User: What surface does this minibinder cover on its target, a CULT domain-containing protein from Spongiibacter?

Target sequence: MSDTPVDPALSKWLETLDEGDEHYLYCQQCAAAITRENARQEINGQHRHRFINPAAVVYEVCCFASAPGVDISGEATREHSWFPAHSWQYAHCIDCASHLGWYFERDGQQAFFALIDARITSH

Starting binder: RAEELIRRARAVFEEAKRAKTKRRFEELMAEVARLIREVLEEDPDLQLAPAGEEYDEAIRRAEEL

Co-folded model of the target and the binder:
């Protein structure tokens, strides 16, 4: 067994892998891999957000830095945006096209995904 | 309080989906919008979301009335 770290950057990288959750989140409808637990992030200090849309549907969403399993579609718009100054596009499961959430971006800011909690699953 | 308003707004939207005239649909949707505004005032953690497929379908159906 090796106990001699060679490079501080490598050690930090290995620490990231050890803390990384290998658990994936899957499309509830078709089980395609959508994102990883360790991609979760906080927006405005919160990971979970509750929203109500124009049809009076309440969504509980979780925010992620990445979601490789979604397909982003439509022109970006700011209409009814949950996050001020952000534009958004629909995000659908790349395999079954189920609507999983939204992709948000702001000029010069890191983009993020807001995925509907009830439409992704850890199992 | 906000939960009651949400349920009421949802019920009004469901009635709007069954409207038989464009005028009735618009009246009901105006009421939904008013209720949602009240919800947002009552629940500071709740924010307005983008329109979804259900809303878009309701609008499309109403255009045929």
């Amino acid at each position: 067994m090796s106990d001699t770290p060679v490079d501080p950057a490598l050690s930090k990288w290995l620490e990231t892998l050890d803390e990384g959750d290998e658990h994936y989140l899957y499309c509830q409808q078709c089980a395609a891999a959508i994102t990883r637990e360790n991609a979760r992030q906080e927006i405005n200090g919160q990971h979970r957000h509750r929203f109500i849309n124009p049809a009076a549907v309440v969504y509980e969403v979780c925010c992620f830095a990445s979601a490789p399993g979604v397909d982003i579609s439509g022109e970006a718009t700011r209409e009814h945006s949950w996050f001020p100054a952000h534009s958004w596009q629909y995000a659908h499961c790349i395999d079954c096209a189920s609507h999983l959430g939204w992709y948000f971006e702001r000029d010069g800011q890191q983009a993020f995904f807001a995925l509907i909690d009830a439409r992704i699953t850890s199992h | 309080r906000a939960e009651e308003l949400i349920r009421r707004a949802r019920a009004v939207f469901e009635e709007a989906k069954r409207a038989k005239t464009k005028r009735r649909f618009e009246e009901l949707m105006a009421e939904v919008a008013r209720l949602i505004r009240e919800v947002l005032e009552e629940d500071p953690d709740l924010q307005l979301a983008p329109a979804g497929e259900e809303y878009d379908e309701a609008i499309r159906r109403a255009e045929e009335l």

Model: It covers the target's strands and turn from R50 to Y59, and a neighboring aromatic patch of W82, W88, Y90 and W102. The binder's first two helices rest on the strands and turn, while its loop before the third helix runs alongside target I52 toward the aromatic rings. Every structure and effect on binding here comes from computation, not experiment.

User: Each round modifies the parent sequence, meaning the best design up to then. Would you keep the A51R variant or drop it?

Model: Either way; predicted binding doesn't shift, so the parent stays. In the binder's loop, alanine touches target P54 and hydrogen-bonds through its backbone to Y90. Arginine trades these for a salt bridge to target E79, contact with W88 and a backbone bond to W102, apparently an even exchange.

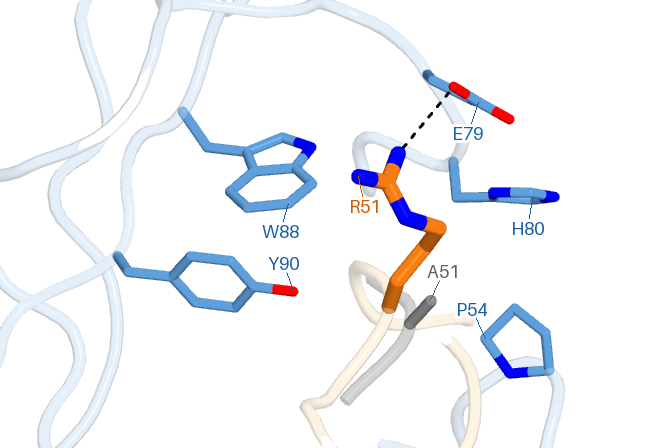
Binder A51R near target P54, E79, W88 and Y90, with the old side chain gray, the new one orange and target residues blue. Only one of the repeated predictions is pictured each time, with dashes for its possible hydrogen bonds; some don't hold up in repeat predictions, and the text doesn't count them.

User: How would G52N change the binder's engagement with the target?

Model: It strengthens predicted engagement and joins the parent sequence. The loop glycine only grazes target N53 and Y90, whereas asparagine hydrogen-bonds to Y59 and, through its backbone, to Y90. A short polar side chain probably helps by anchoring the loop beside these tyrosines.

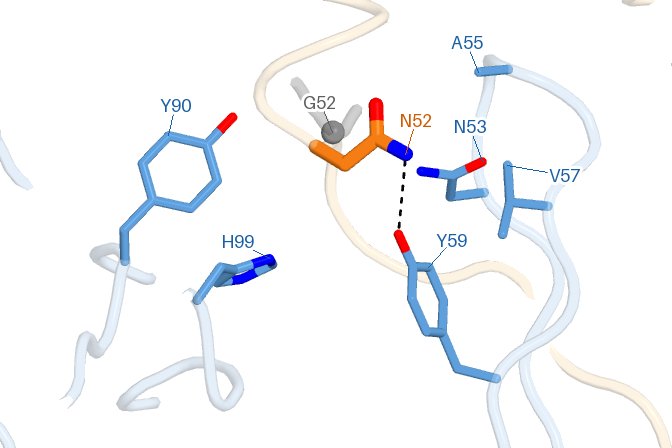
Binder G52N with target N53, Y59 and Y90.

User: Does L48F make this a weaker binder?

Model: Not weaker, just equivalent in the prediction, so leucine stays. It skims target F51, I52 and W82 from the loop, while phenylalanine lies against N53, P54 and H80. The added contact brings no evident benefit.

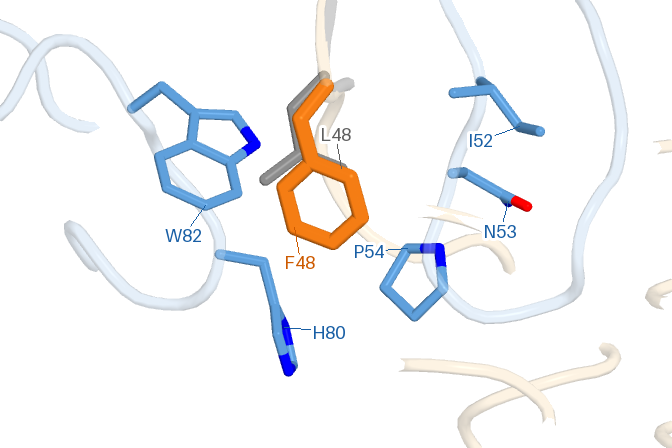
Binder L48F with target N53, P54 and H80.

User: Would you keep Y55R or drop it?

Model: Drop it; predicted binding suffers badly. Tyrosine on the binder's third helix covers target P54 and A55. Arginine retains only P54, and the binder's loop loses contacts with target W88, W102 and F104. A flat ring probably suits this nonpolar turn better than a flexible, charged chain.

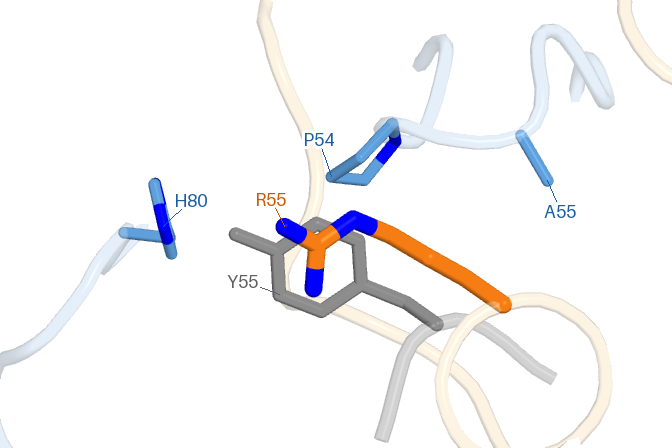
Binder Y55R with target P54 and A55.

User: How would Q47M affect engagement?

Model: It leaves predicted engagement unchanged and isn't adopted. Methionine loses the loop glutamine's hydrogen bond to target W82, but still touches F51 and W82 and preserves the backbone bonds to R50 and I52. The lost bond seems dispensable.

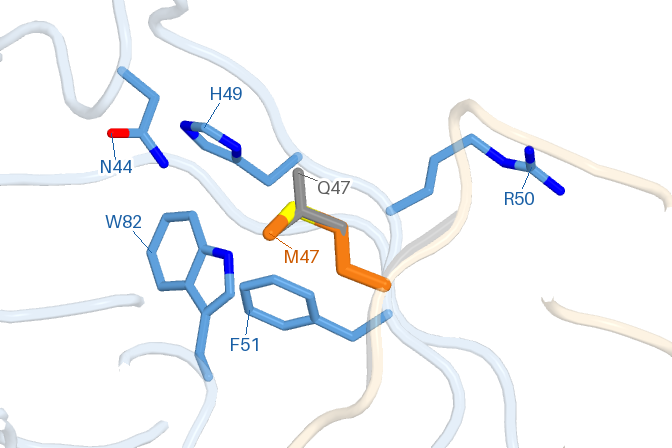
Binder Q47M with target R50, F51 and W82.

User: Can you tell me whether P50H weakens binding?

Model: Yes, the prediction is a weaker binder, so proline stays. It nestles against target W88, W102 and F104. Histidine reaches H80 and hydrogen-bonds to W82 and W102, but leaves F104, and neighboring binder A51 loses its hold on W88 and W102. Proline's compact, rigid ring may seat the loop better.

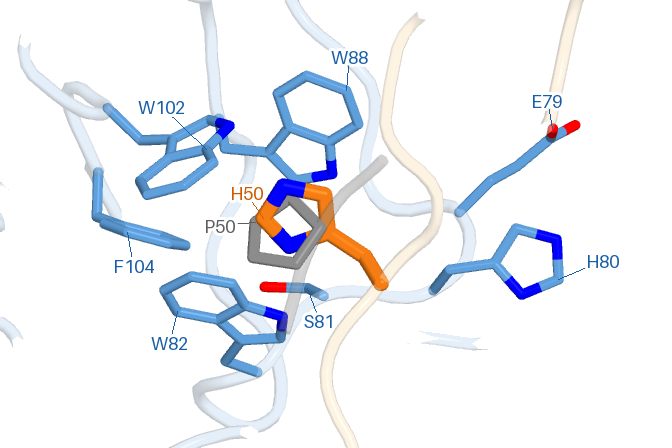
Binder P50H with target H80, W82, W88, W102 and F104.

User: And P50R, keep or drop?

Model: Drop it; modelled binding suffers. Arginine gives up proline's aromatic partners and touches only target H80, while the following binder residues lose hydrogen bonds to target W102, Y90 and H92. This too suggests that proline positions its neighbors.

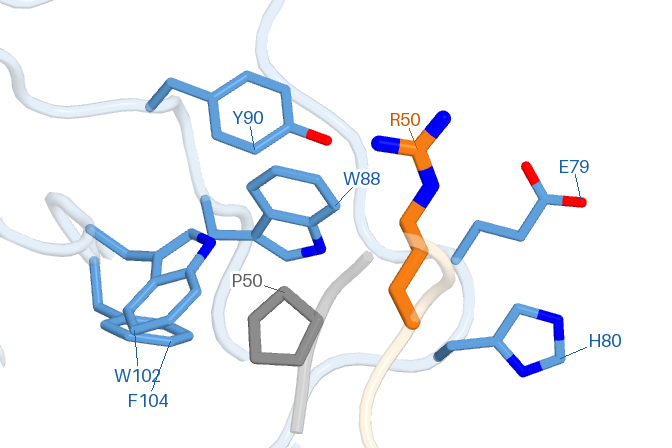
Binder P50R with target H80, W88, W102 and F104.

User: What do Q47A, A49Q and E53I together do to engagement?

Model: They weaken predicted engagement sharply and are discarded. In the parent, binder Q47 and A49 pair with the target's strand at I52, and binder E53, on the third helix, hydrogen-bonds to target H92. The variant can't be placed reliably, so its contacts are unknown and no single substitution can be blamed.

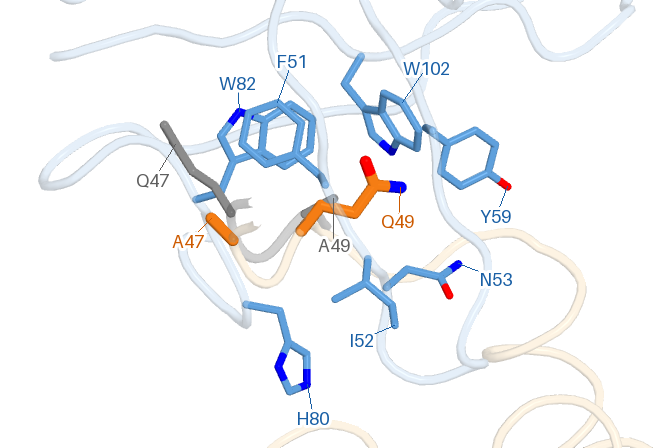
Binder A49Q and Q47A with target F51, I52, N53 and W82.

User: Is the V39I variant a weaker binder?

Model: No, it is predicted to be equivalent, and valine stays. On the binder's second helix, valine scarcely reaches target I52. The slightly larger isoleucine closes that gap, to no apparent advantage.

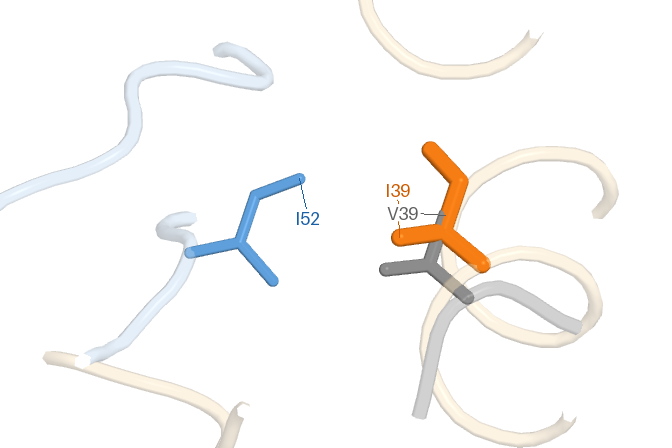
Binder V39I with target I52.

User: Would you keep a variant with I6M, F13Y and A49F?

Model: Drop it; predicted binding falls steeply. On the binder's first helix, methionine and tyrosine preserve the contacts with target V58 and A55. Phenylalanine at 49 loses alanine's contact with target N53 and extends among W82, W88, W102 and F104. It may crowd the site used by binder P50, though this combination can't isolate the cause.

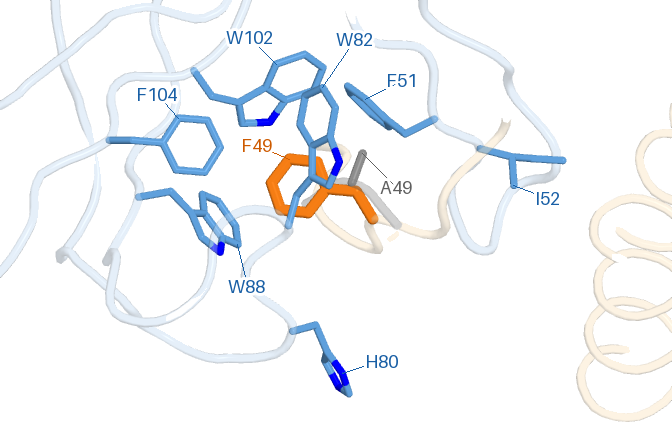
Binder A49F with target F51, W82, W88, W102 and F104.

User: How would N52D change engagement?

Model: Predicted engagement holds level, so asparagine remains. Aspartate preserves the hydrogen bonds to target Y59 and Y90 and adds one to N53. Either short polar side chain seems to serve, charged or not.

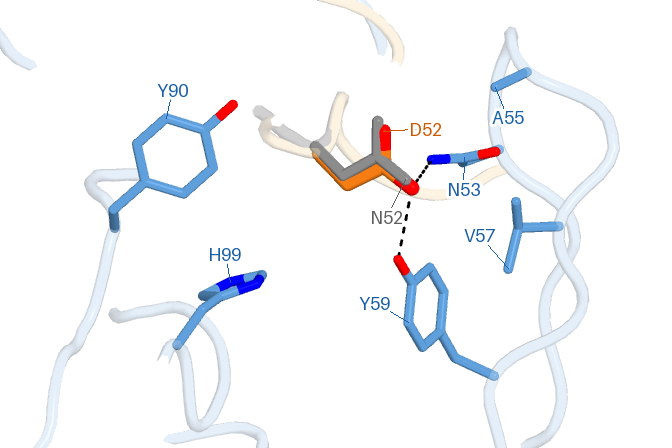
Binder N52D with target N53, Y59 and Y90.

User: I was wondering whether I6L weakens the binder.

Model: Not weaker, just comparable in the model; the parent stands. Isoleucine touches target V58, and leucine also reaches I52 and A56. This nonpolar patch appears to accept either shape.

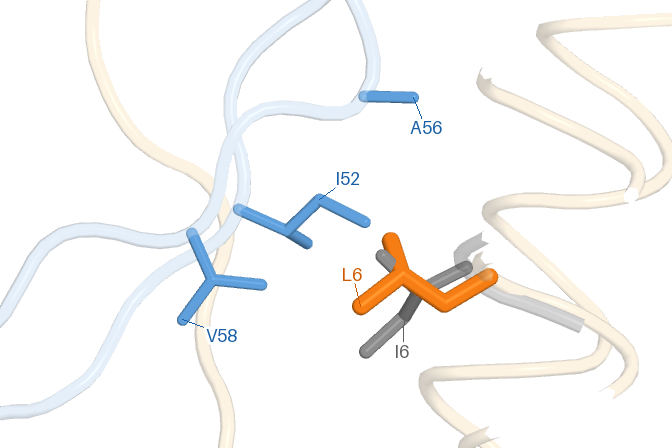
Binder I6L with target I52, A56 and V58.

User: Keep or drop R10I, V39Q and A49D together?

Model: Drop them; predicted binding suffers greatly. In the parent, R10 on the first helix hydrogen-bonds to the backbone of target A55, while binder V39 and A49 sit by target I52. The variant has no dependable modelled position. Losing that bond or putting polar groups against nonpolar surface could hurt, but the effects can't be separated.

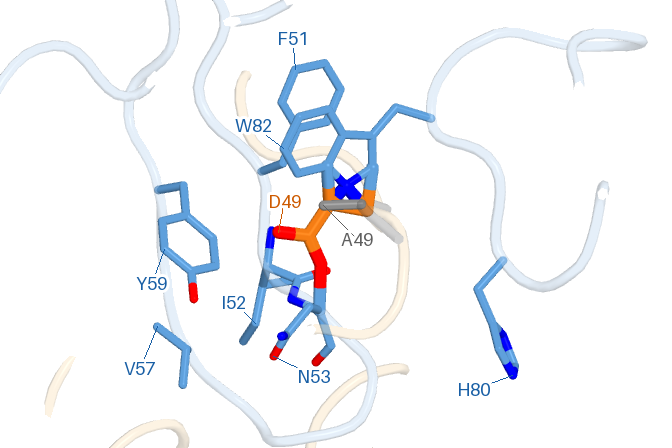
Binder A49D with target F51, I52 and N53.

User: How would R10L, P50F and E53M change engagement?

Model: They greatly weaken predicted engagement and are set aside. They remove the side chains that bond to target A55 and H92, plus the proline that meets the aromatic patch. How this variant sits is uncertain, so contacts can't show which loss matters.

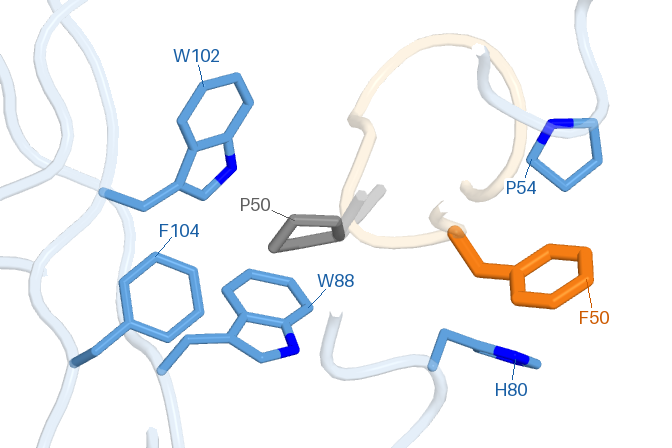
Binder P50F with target W88, W102 and F104.

User: Does A49G make a weaker binder?

Model: Not weaker; much stronger in the prediction, in fact, and it enters the parent sequence. Glycine gives up alanine's contacts with target F51 and N53 but keeps the backbone bond to I52, and binder L46 gains contact with target V58. The contacts alone don't explain so large a gain. Perhaps even a methyl group is cramped here, or glycine lets the loop bend more comfortably.

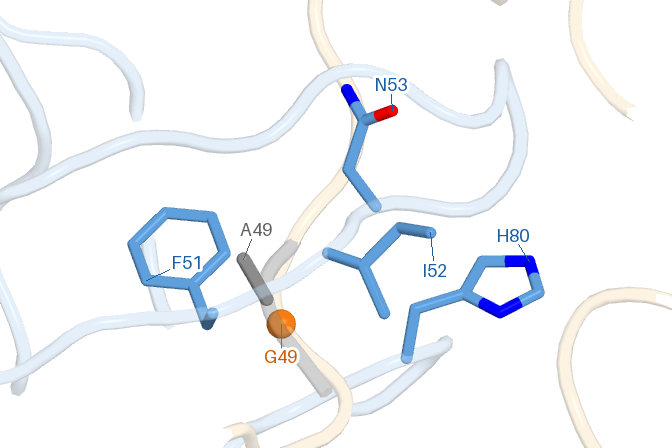
Binder A49G with target F51, I52 and N53.

User: On this parent, would you keep A51R?

Model: Either way; computed binding doesn't move, so alanine stays. It already touches target W88 and bonds to W102 through its backbone. Arginine adds contact with P54 and the salt bridge to E79, which may be too exposed to water to contribute much.

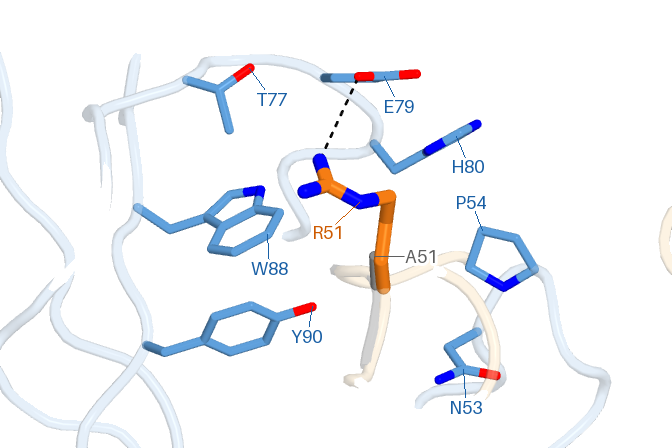
Binder A51R with target P54, E79 and W88.

User: What happens to engagement with Q47K, A51R and E53P together?

Model: Predicted engagement strengthens, and all three are carried forward. Lysine still touches target W82 and pairs with I52, but loses glutamine's bonds to R50 and W82. Arginine again bridges to target E79. Proline trades glutamate's bond to target H92 for contact with H99, stays against Y90, and may steady the start of the third helix. Since A51R alone makes no difference, the gain probably involves the other substitutions, but neither is isolated.

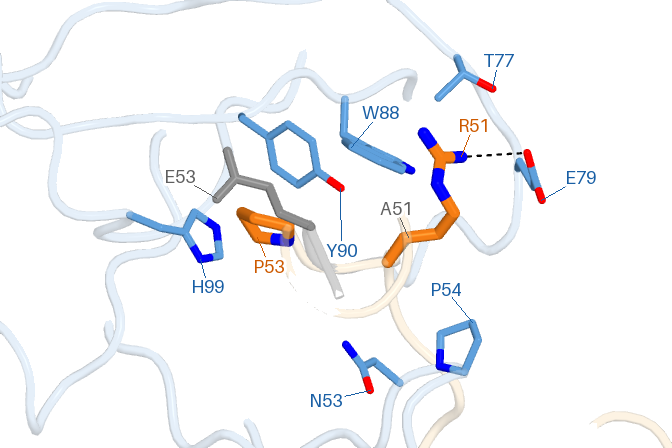
Binder A51R and E53P with target E79, W88, Y90 and H99.

User: Do E38Q, L40M and L46I together weaken binding?

Model: No, predicted binding is equivalent, and the parent is retained. On the second helix, position 38 makes no lasting target contact before or after, and methionine at 40 loses leucine's faint touch on target I52. In the loop, isoleucine keeps leucine's contacts with target R50, F51 and I52 and adds V58, a conservative exchange.

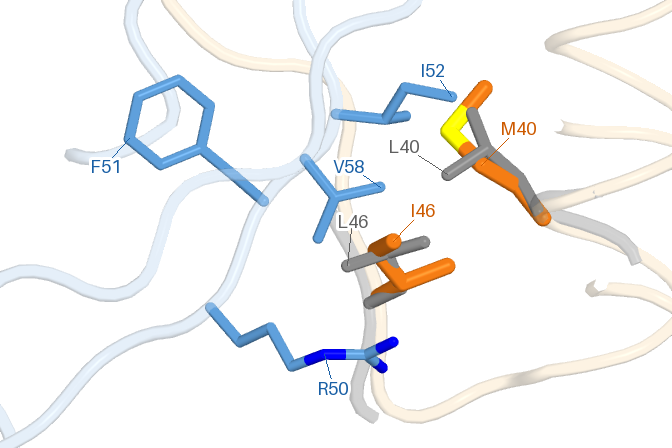
Binder L46I and L40M with target R50, F51, I52 and V58.

User: Would you keep F13H?

Model: Either way; predicted binding stays level, so phenylalanine remains. Both rings rest against target A55, suggesting that this spot tolerates a more polar ring.

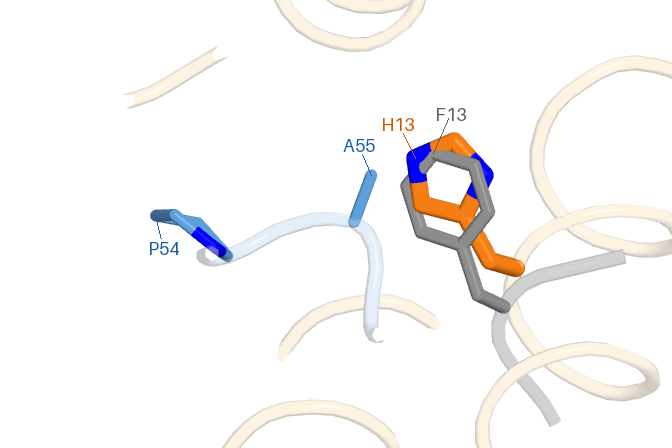
Binder F13H with target P54 and A55.

User: Which design is best overall?

Model: The one carrying Q47K, A49G, A51R, G52N and E53P. It is predicted to bind far better than the start, with a confidently modelled interface.

Final binder: RAEELIRRARAVFEEAKRAKTKRRFEELMAEVARLIREVLEEDPDLKLGPRNPEYDEAIRRAEEL

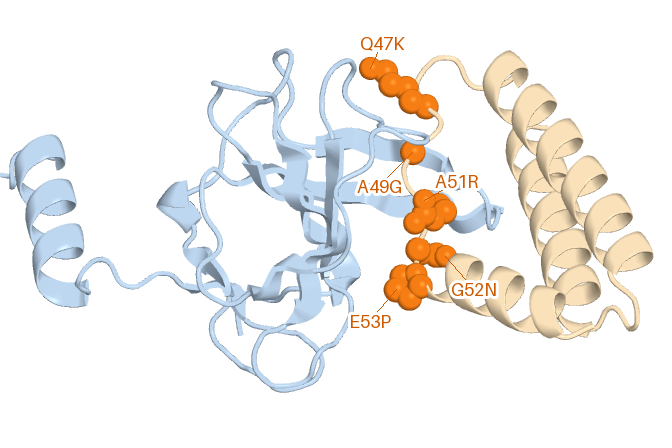
The whole final complex, with the target pale blue, the binder pale orange and side chains that differ from the start as orange spheres.

User: What does this target want from a binder?

Model: The predictions favor a loop whose backbone pairs with target I52, with glycine at binder position 49 and proline at 50 against target W88, W102 and F104. They favor asparagine or aspartate at binder 52, bonding to target Y59, and tyrosine at binder 55, covering target P54 and A55. Binder K47, R51 and P53 are favored as a set.

Around that loop, the modelled interface uses nonpolar binder I6, I36 and L46 on the target's strands and turn, binder R10 bonding to target A55, and binder D43 pairing with target R50, though their individual worth is unsettled. The predictions argue against histidine or arginine at binder 50 and arginine at 55. Larger side chains at binder 49 also look risky, although they appear only in combinations. Extra contact at binder 6, 39 or 48 brings no predicted gain, so the fit of the loop seems to matter more than added bulk.